Substitutions in a nanobody directed at a META domain-containing protein

A tyrosine in a target loop, held against the nanobody framework by both packing and a backbone hydrogen bond, was the most distinctive residue of this site on the META domain-containing protein of Pedobacter chinensis. All structures and outcomes described here were computed, and none was measured experimentally.

Target sequence: MTLSLLSCRKDKDDDKLNLYEGTWEMKSSVNGLNGVRTDYSSGNGNIIILSGSSYEIFSNHQPVTKGTFQIVQETSILTNAMKNRIIYDNSSDVRTFIEKKDNNLTLFIDAYDGPSTIYVKK

Starting nanobody sequence: EVQLVESGGGLVQAGGSLRLSCAASGSDVSTNEVGWYRQAPGKQRVVVASIDSDDEPVYSNSVKGRFTISRDNAKNTVYLQMNSLKPEDTAVYYCWLLRPFAMAYWGQGTQVTVSS

Co-folded model of the target and the binder:
């Protein structure tokens, strides 16, 4: 693995970081086991702010955590296709995938019957 | 740093029981969704049970009525009581903790082997 190839990919990864920039408030969640959807009212205060390569998370209007994130492409077991994965704080944890469509952001865990959550841009 | 350590796996005959434990540190089990998933040899990972901050458990159809998820908030520990075990339950079991915005963590896993 050469440093120059990683540098080129970092430039592309910066463009993907811009794709998700914004303030995102929780809109709904779906439990993967039973399909039950929970809806959240506007102004609920469950927010992630994505800015540059940094994130800050609020729960019920209170700051919870902040740190850095990366966007990389990996193959999802749910789709068997390359998708954008968000990695918080250089963690090698459970694979969380991120998708944006219009003003909606969907985060889901890459496991059969895993949970998903939809956020709306504020 | 969130850490999850599973224990309680082992070899058991069909019809038997096991109780799995998952000790958490760096995040509270009381305020997050926690759960268990398993991965059998040659298969993909699948969620089998979860419990949210409202203490509402949900189970996959394959384990409903046989497995019970619970937590002890004072010990910051999640449990999976597995009864009426079947050979098809043989897998590595992982607990997971889901912080907001799909920040998920899993442990190293504990092996459950159910012999016929």
């Amino acid at each position: 693995m050469t440093l120059s190839l990683l540098s080129c990919r970092k430039d592309k990864d910066d463009d993907k970081l811009n794709l998700y920039e914004g303030t995102w408030e929780m809109k709904s969640s779906v439990n993967g086991l039973n399909g039950v959807r929970t809806d959240y009212s506007s102004g609920n205060g469950n927010i992630i702010i994505l800015s540059g390569s940094s994130y800050e998370i609020f729960s019920n209007h209170q700051p919870v955590t902040k740190g850095t994130f990366q966007i990389v492409q990996e193959t999802s077991i749910l789709t068997n296709a390359m998708k954008n994965r968000i990695i918080y704080d250089n963690s090698s944890d459970v694979r969380t995938f991120i998708e944006k469509k219009d003003n909606n952001l969907t985060l889901f865990i890459d496991a059969y019957d895993g949970p998903s959550t939809i956020y709306v841009k504020k | 740093e969130v850490q999850l350590v599973e224990s309680g796996g082992g070899l058991v005959q069909a019809g038997g029981s096991l109780r799995l434990s998952c000790a958490a540190s760096g995040s509270d089990v009381s305020t997050n969704e926690v759960g268990w998933y398993r991965q059998a040899p040659g298969k993909q990972r699948v969620v089998v049970a979860s419990i949210d901050s409202d203490d509402e458990p949900v189970y996959s159809n394959s384990v409903k009525g046989r497995f019970t998820i619970s937590r002890d908030n004072a010990k910051n520990t999640v449990y999976l009581q597995m009864n009426s075990l079947k050979p098809e339950d043989t897998a590595v079991y992982y607990c997971w903790l889901l912080r907001p915005f799909a920040m998920a963590y899993w442990g190293q896993g504990t092996q459950v082997t159910v012999s016929s």

Residues are numbered sequentially along each chain, without an antibody numbering scheme. That tyrosine, target Tyr112, met binder Gln44, Val46 and Val47, while the binder's CDR3 loop lay across largely hydrophobic target strands. Substitutions always refer to the binder. Each variant was compared with the reference, the best design up to that point, initially the starting nanobody.

Variant 1 changed phenylalanine 101 to isoleucine and alanine 102 to tyrosine, both in CDR3. Phe101 had packed against target Asn46, Ile47, Ile48, Ile57 and Tyr119, with backbone hydrogen bonds to Tyr88 and Tyr119. Ala102 had touched target Leu107 and bonded through its backbone to Thr96. Predicted binding was unchanged. Tyr102 reached target Ile48, Ile57 and Tyr88, but the bonds to Tyr88 and Thr96 disappeared, so gains may have offset losses.

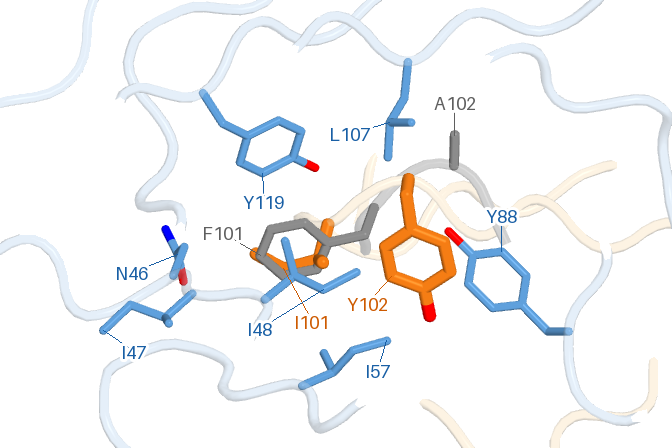
Phenylalanine 101 to isoleucine and alanine 102 to tyrosine near target Ile48, Ile57 and Tyr119, with old side chains gray, new ones orange and target residues blue. The close-ups each come from a single predicted structure, whose polar contacts are dashed; the text follows the consensus of the predictions, so the two can differ.

Variant 2 converted serine 50 to tryptophan, replacing a CDR2 residue that hydrogen bonded to target Asn31. Predicted affinity held steady. The indole packed on target Pro115, possibly compensating for the loss of that bond and of the framework's backbone bonds to Tyr112.

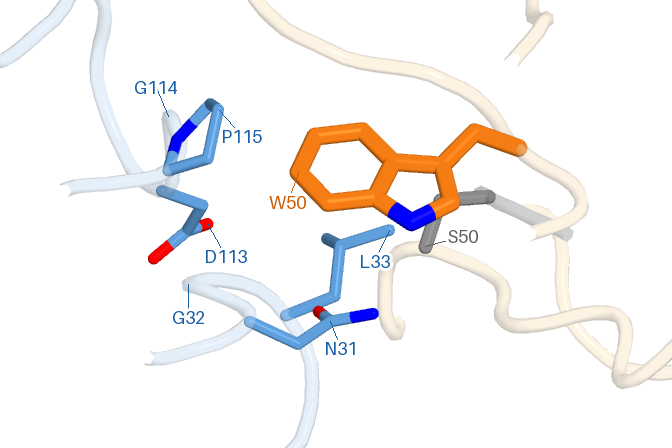
Serine 50 to tryptophan beside target Asn31 and Pro115.

Variant 3 paired valine 58 to leucine with phenylalanine 101 to isoleucine. Val58, in CDR2, had rested on target Asn31, Leu33 and Asn34, and Phe101 on the patch around Ile48. The pair had little effect on predicted binding. Leu58 kept the same partners, whereas Ile101 packed only on target Leu107 and Tyr119, suggesting that the ring's broad contacts were dispensable.

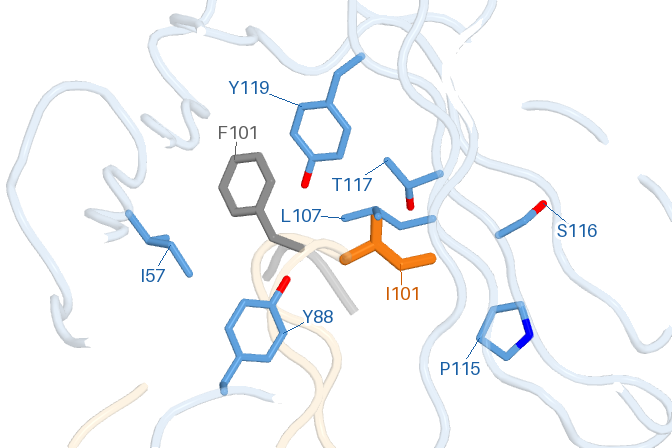
Phenylalanine 101 to isoleucine with target Ile57, Leu107 and Tyr119.

Variant 4 combined tyrosine 59 to lysine with alanine 102 to glutamine. Tyr59, in CDR2, had only grazed target Leu33, and Ala102 had touched Leu107. Predicted affinity stayed about level. Lys59 remained peripheral, while Gln102 added packing on target Thr96 and Ile109 and a hydrogen bond to Thr117. The cost of placing an amide among hydrophobic residues may have cancelled these gains.

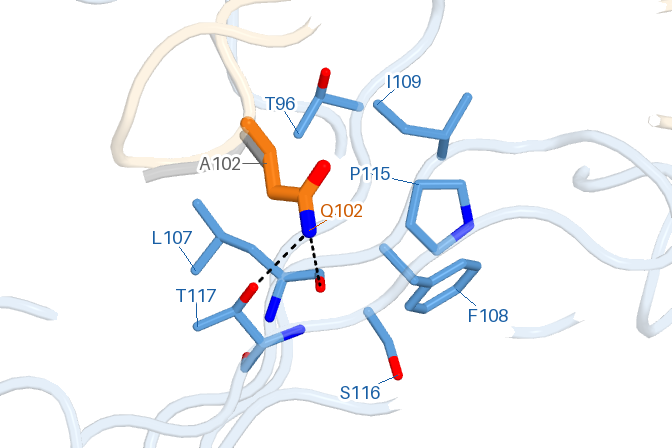
Alanine 102 to glutamine among target Thr96, Leu107, Ile109 and Thr117.

Variant 5 introduced serine 50 to phenylalanine and alanine 104 to leucine. Ser50 had bonded to target Asn31, and Ala104, in CDR3, had sat against Val94 and Ile109. Together they were predicted to destabilize the complex severely. No reliable binding mode emerged, so contacts could not be assigned. Because position 50 had tolerated tryptophan, crowding at 104 seemed the likelier cause, although neither substitution was tested alone.

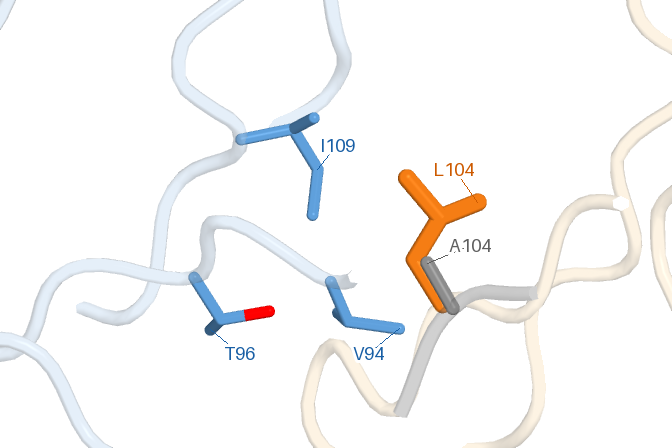
Alanine 104 to leucine near target Val94, Thr96 and Ile109.

Variant 6 changed arginine 99 to methionine, at a CDR3 position in marginal contact with target Val64 and Thr65. Predicted binding was essentially unaltered. Met99 found no consistent partner, and elsewhere binder Ala104 gained a backbone bond to target Ser92 while binder Arg45 left Ala111. The positive charge appeared unnecessary in this background.

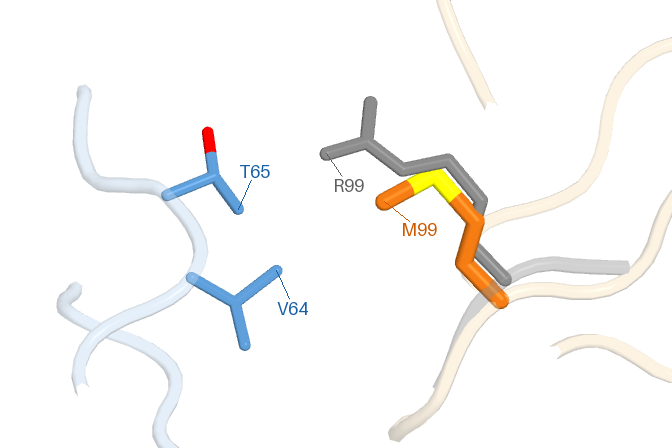
Arginine 99 to methionine beside target Val64 and Thr65.

Variant 7 carried glutamate 33 to serine and phenylalanine 101 to leucine. Glu33, in CDR1, had brushed target Asn31 and Pro115, and Phe101 had covered the isoleucine patch. Predicted affinity neither rose nor fell appreciably. Ser33 made no stable contact, and Leu101 retained most of the ring's partners and added target Phe58. An aliphatic side chain apparently served as well as an aromatic one.

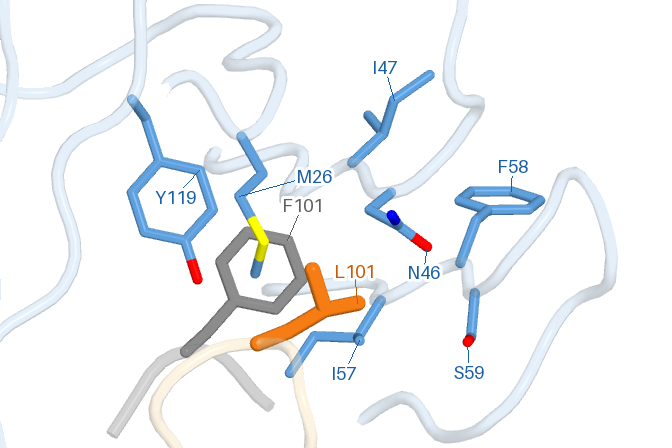
Phenylalanine 101 to leucine near target Asn46, Ile57, Phe58 and Tyr119.

Variant 8 converted methionine 103 to leucine. This CDR3 methionine had packed against target Tyr55, Ile57 and Tyr88. The substitution was expected neither to help nor to hurt. Leu103 lost Tyr55 but kept the others, which probably preserved enough hydrophobic contact. The starting nanobody remained the reference.

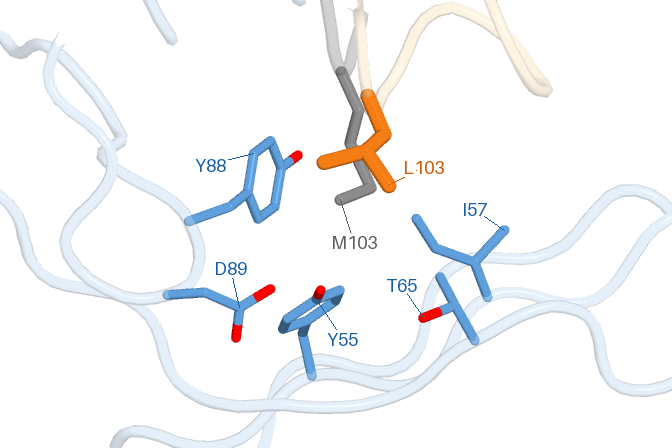
Methionine 103 to leucine with target Tyr55, Ile57 and Tyr88.

Variant 9 combined alanine 102 to methionine with alanine 104 to glycine. The former alanine had touched target Leu107, and the latter Val94 and Ile109. Predicted binding was improved, and this variant became the reference. Met102 kept the backbone bond to target Thr96 and packed on Thr96, Leu107, Ile109, Pro115, Ser116 and Thr117, while Gly104 formed a backbone bond to Ser92. A flexible, nonpolar chain plausibly suited this surface better than glutamine had, and glycine may have eased the loop's fit, but their contributions were not separated.

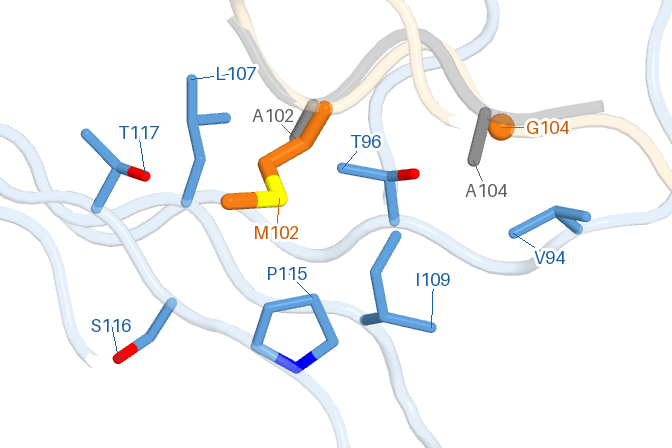
Alanine 102 to methionine and alanine 104 to glycine near target Val94, Leu107, Ile109 and Pro115.

Variant 10 changed phenylalanine 101 to glycine. In the new reference, the ring had contacted target Ile47, Ile48, Ile57, Leu107 and Tyr119. Predicted affinity rose, and Gly101 was carried forward with Met102 and Gly104. Only the backbone bond to target Tyr88 remained at this position, and Met102 lost its packing on Thr96, so contacts did not explain the gain. Glycine may have allowed a less strained loop conformation, a freedom that isoleucine and leucine would not have offered.

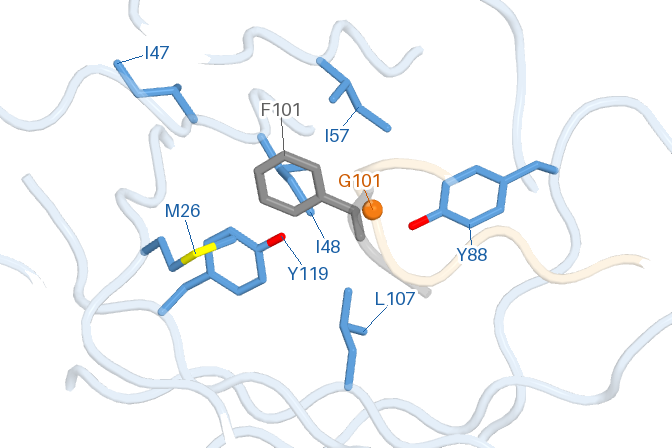
Phenylalanine 101 to glycine with target Ile48, Ile57, Tyr88 and Tyr119.

Variant 11 introduced proline 100 to leucine and tyrosine 105 to isoleucine in CDR3. Pro100 had lightly touched target Ile57, Ser59 and Val64, and Tyr105 had skimmed Val94. Predicted binding was reduced. Leu100 packed more closely on Ile57 and Ser59, and Ile105 stayed marginal. Losing the rigid proline next to a glycine may have loosened the loop, though a cost at 105 could not be excluded.

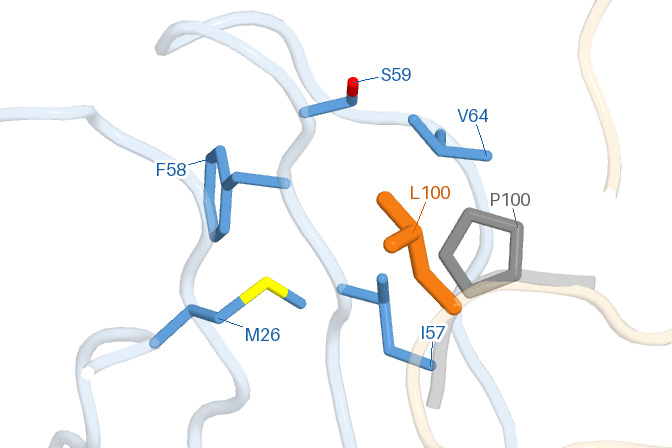
Proline 100 to leucine near target Ile57, Ser59 and Val64.

Variant 12 paired leucine 98 to methionine with proline 100 to valine. Leu98, in CDR3, had packed on target Ile109 and Pro115, while Pro100 had lain loosely by Ile57. The combination was expected to hurt binding. Met98 kept both partners and Val100 packed on Ile57, but the framework lost contact with target Ile77 and part of its hold on Tyr112. This was again consistent with a structural role for proline, without isolating it.

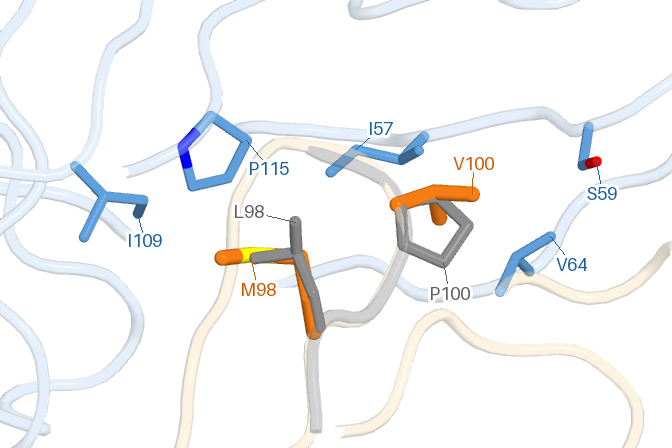
Leucine 98 to methionine and proline 100 to valine with target Ile57, Ile109 and Pro115.

Variant 13 converted arginine 99 to leucine, removing a side chain that just reached target Val64 and Thr65. Predicted affinity fell sharply. Leu99 had no persistent target contact, and the contacts offered no explanation. Since methionine had been tolerated earlier, branching may have been unfavorable, or the loop may have become more sensitive after acquiring its glycines.

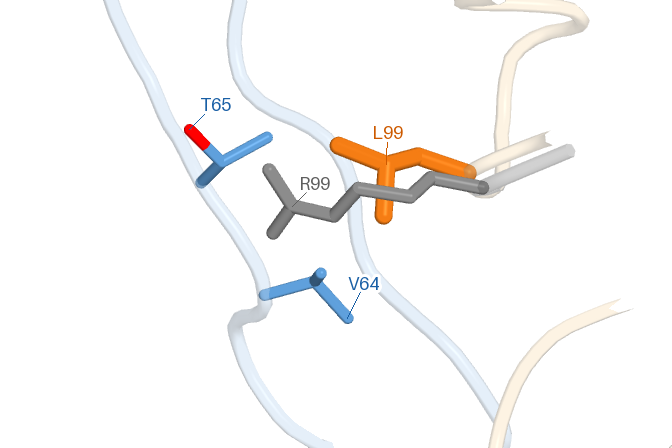
Arginine 99 to leucine beside target Val64 and Thr65.

Variant 14 changed glycine 104 to arginine, where the glycine had made only slight contact with target Val94. Predicted binding was greatly reduced. Arg104 packed on target Ile109 and binder Arg99 bonded to the backbone of target Val64, but binder Gln44 left Ile77 and Tyr112, and Val47 lost its bond to Tyr112. A bulky, charged group on this hydrophobic surface probably displaced the nanobody, in keeping with the crowding suspected for leucine.

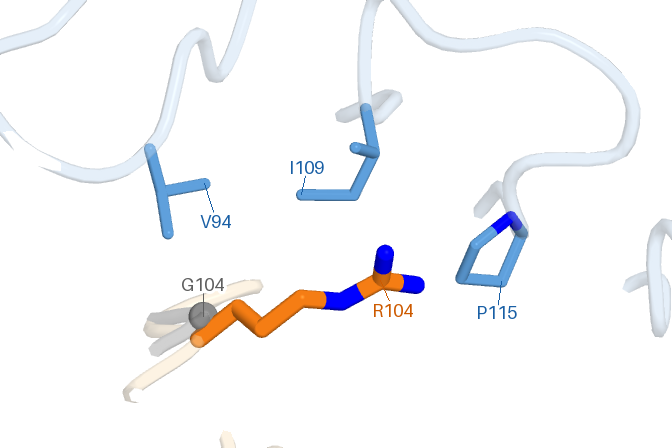
Glycine 104 to arginine near target Val94, Ile109 and Pro115.

Variant 15 converted glycine 101 to methionine. The glycine had contributed only its backbone bond to target Tyr88. The substitution was predicted to destabilize the complex. Met101 packed extensively, on target Ile48, Leu50, Tyr55, Ile57, Tyr88 and Leu107, and added a backbone bond to Tyr119, yet binder Val47 lost its bond to Tyr112. Filling this patch may have come at the expense of loop geometry and framework fit.

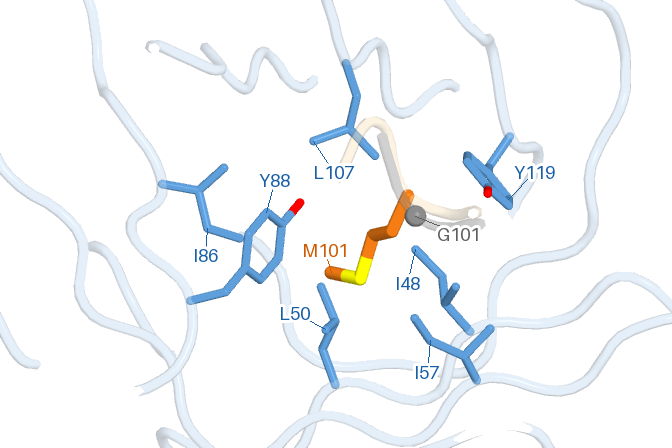
Glycine 101 to methionine among target Ile48, Leu50, Ile57 and Tyr88.

Variant 16 changed arginine 99 to lysine, at the edge of target Val64 and Thr65. Predicted affinity was about the same, and the reference was retained. Lys99 made no lasting target contact. Like arginine and methionine, lysine is long and flexible, which may have mattered more than any direct interaction.

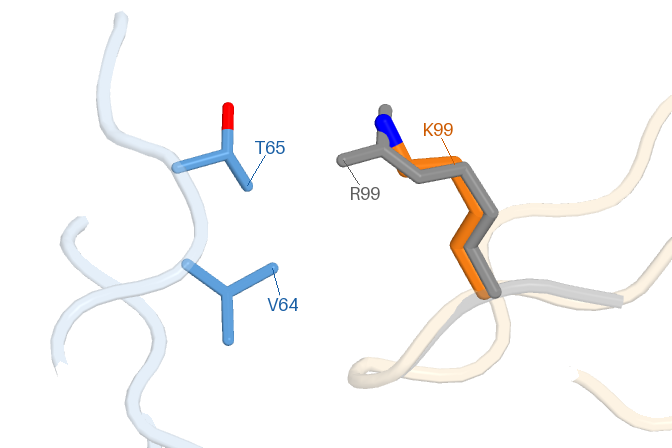
Arginine 99 to lysine beside target Val64 and Thr65.

The best design overall was variant 10, carrying phenylalanine 101 to glycine, alanine 102 to methionine and alanine 104 to glycine. Its predicted binding was greatly improved over the start, although the modelled interface was only moderately confident.

Final nanobody sequence: EVQLVESGGGLVQAGGSLRLSCAASGSDVSTNEVGWYRQAPGKQRVVVASIDSDDEPVYSNSVKGRFTISRDNAKNTVYLQMNSLKPEDTAVYYCWLLRPGMMGYWGQGTQVTVSS

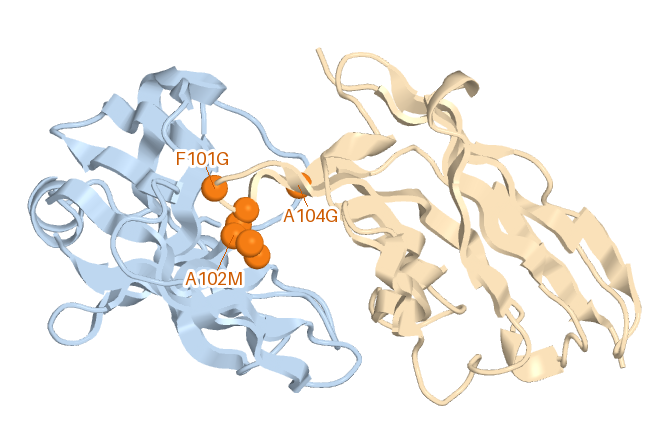
The whole final complex, with the target pale blue, the binder pale orange and side chains that differ from the start as orange spheres.

Taken together, the predictions favored a binder that held the target in two regions. In one, binder Gln44, Val46 and Val47 engaged target Tyr112, supported by Ser50 and Val58 near target Asn31. In the other, CDR3 supplied hydrophobic side chains: Leu98 on target Ile109 and Pro115, a long, flexible Met102 across Leu107, Ile109 and residues 115 to 117, and Met103 against Tyr55 and Tyr88, where leucine was also tolerated. Backbone bonds from binder positions 101 and 102 to target Tyr88 and Thr96 completed this region.

The predictions further favored glycine at binder positions 101 and 104, arginine or lysine at 99 and, less certainly, proline at 100. They argued against bulk at 104, leucine at 99 and restoring a large side chain at 101. Added packing was a poor guide to predicted affinity, particularly when it came with a weaker hold on target Tyr112.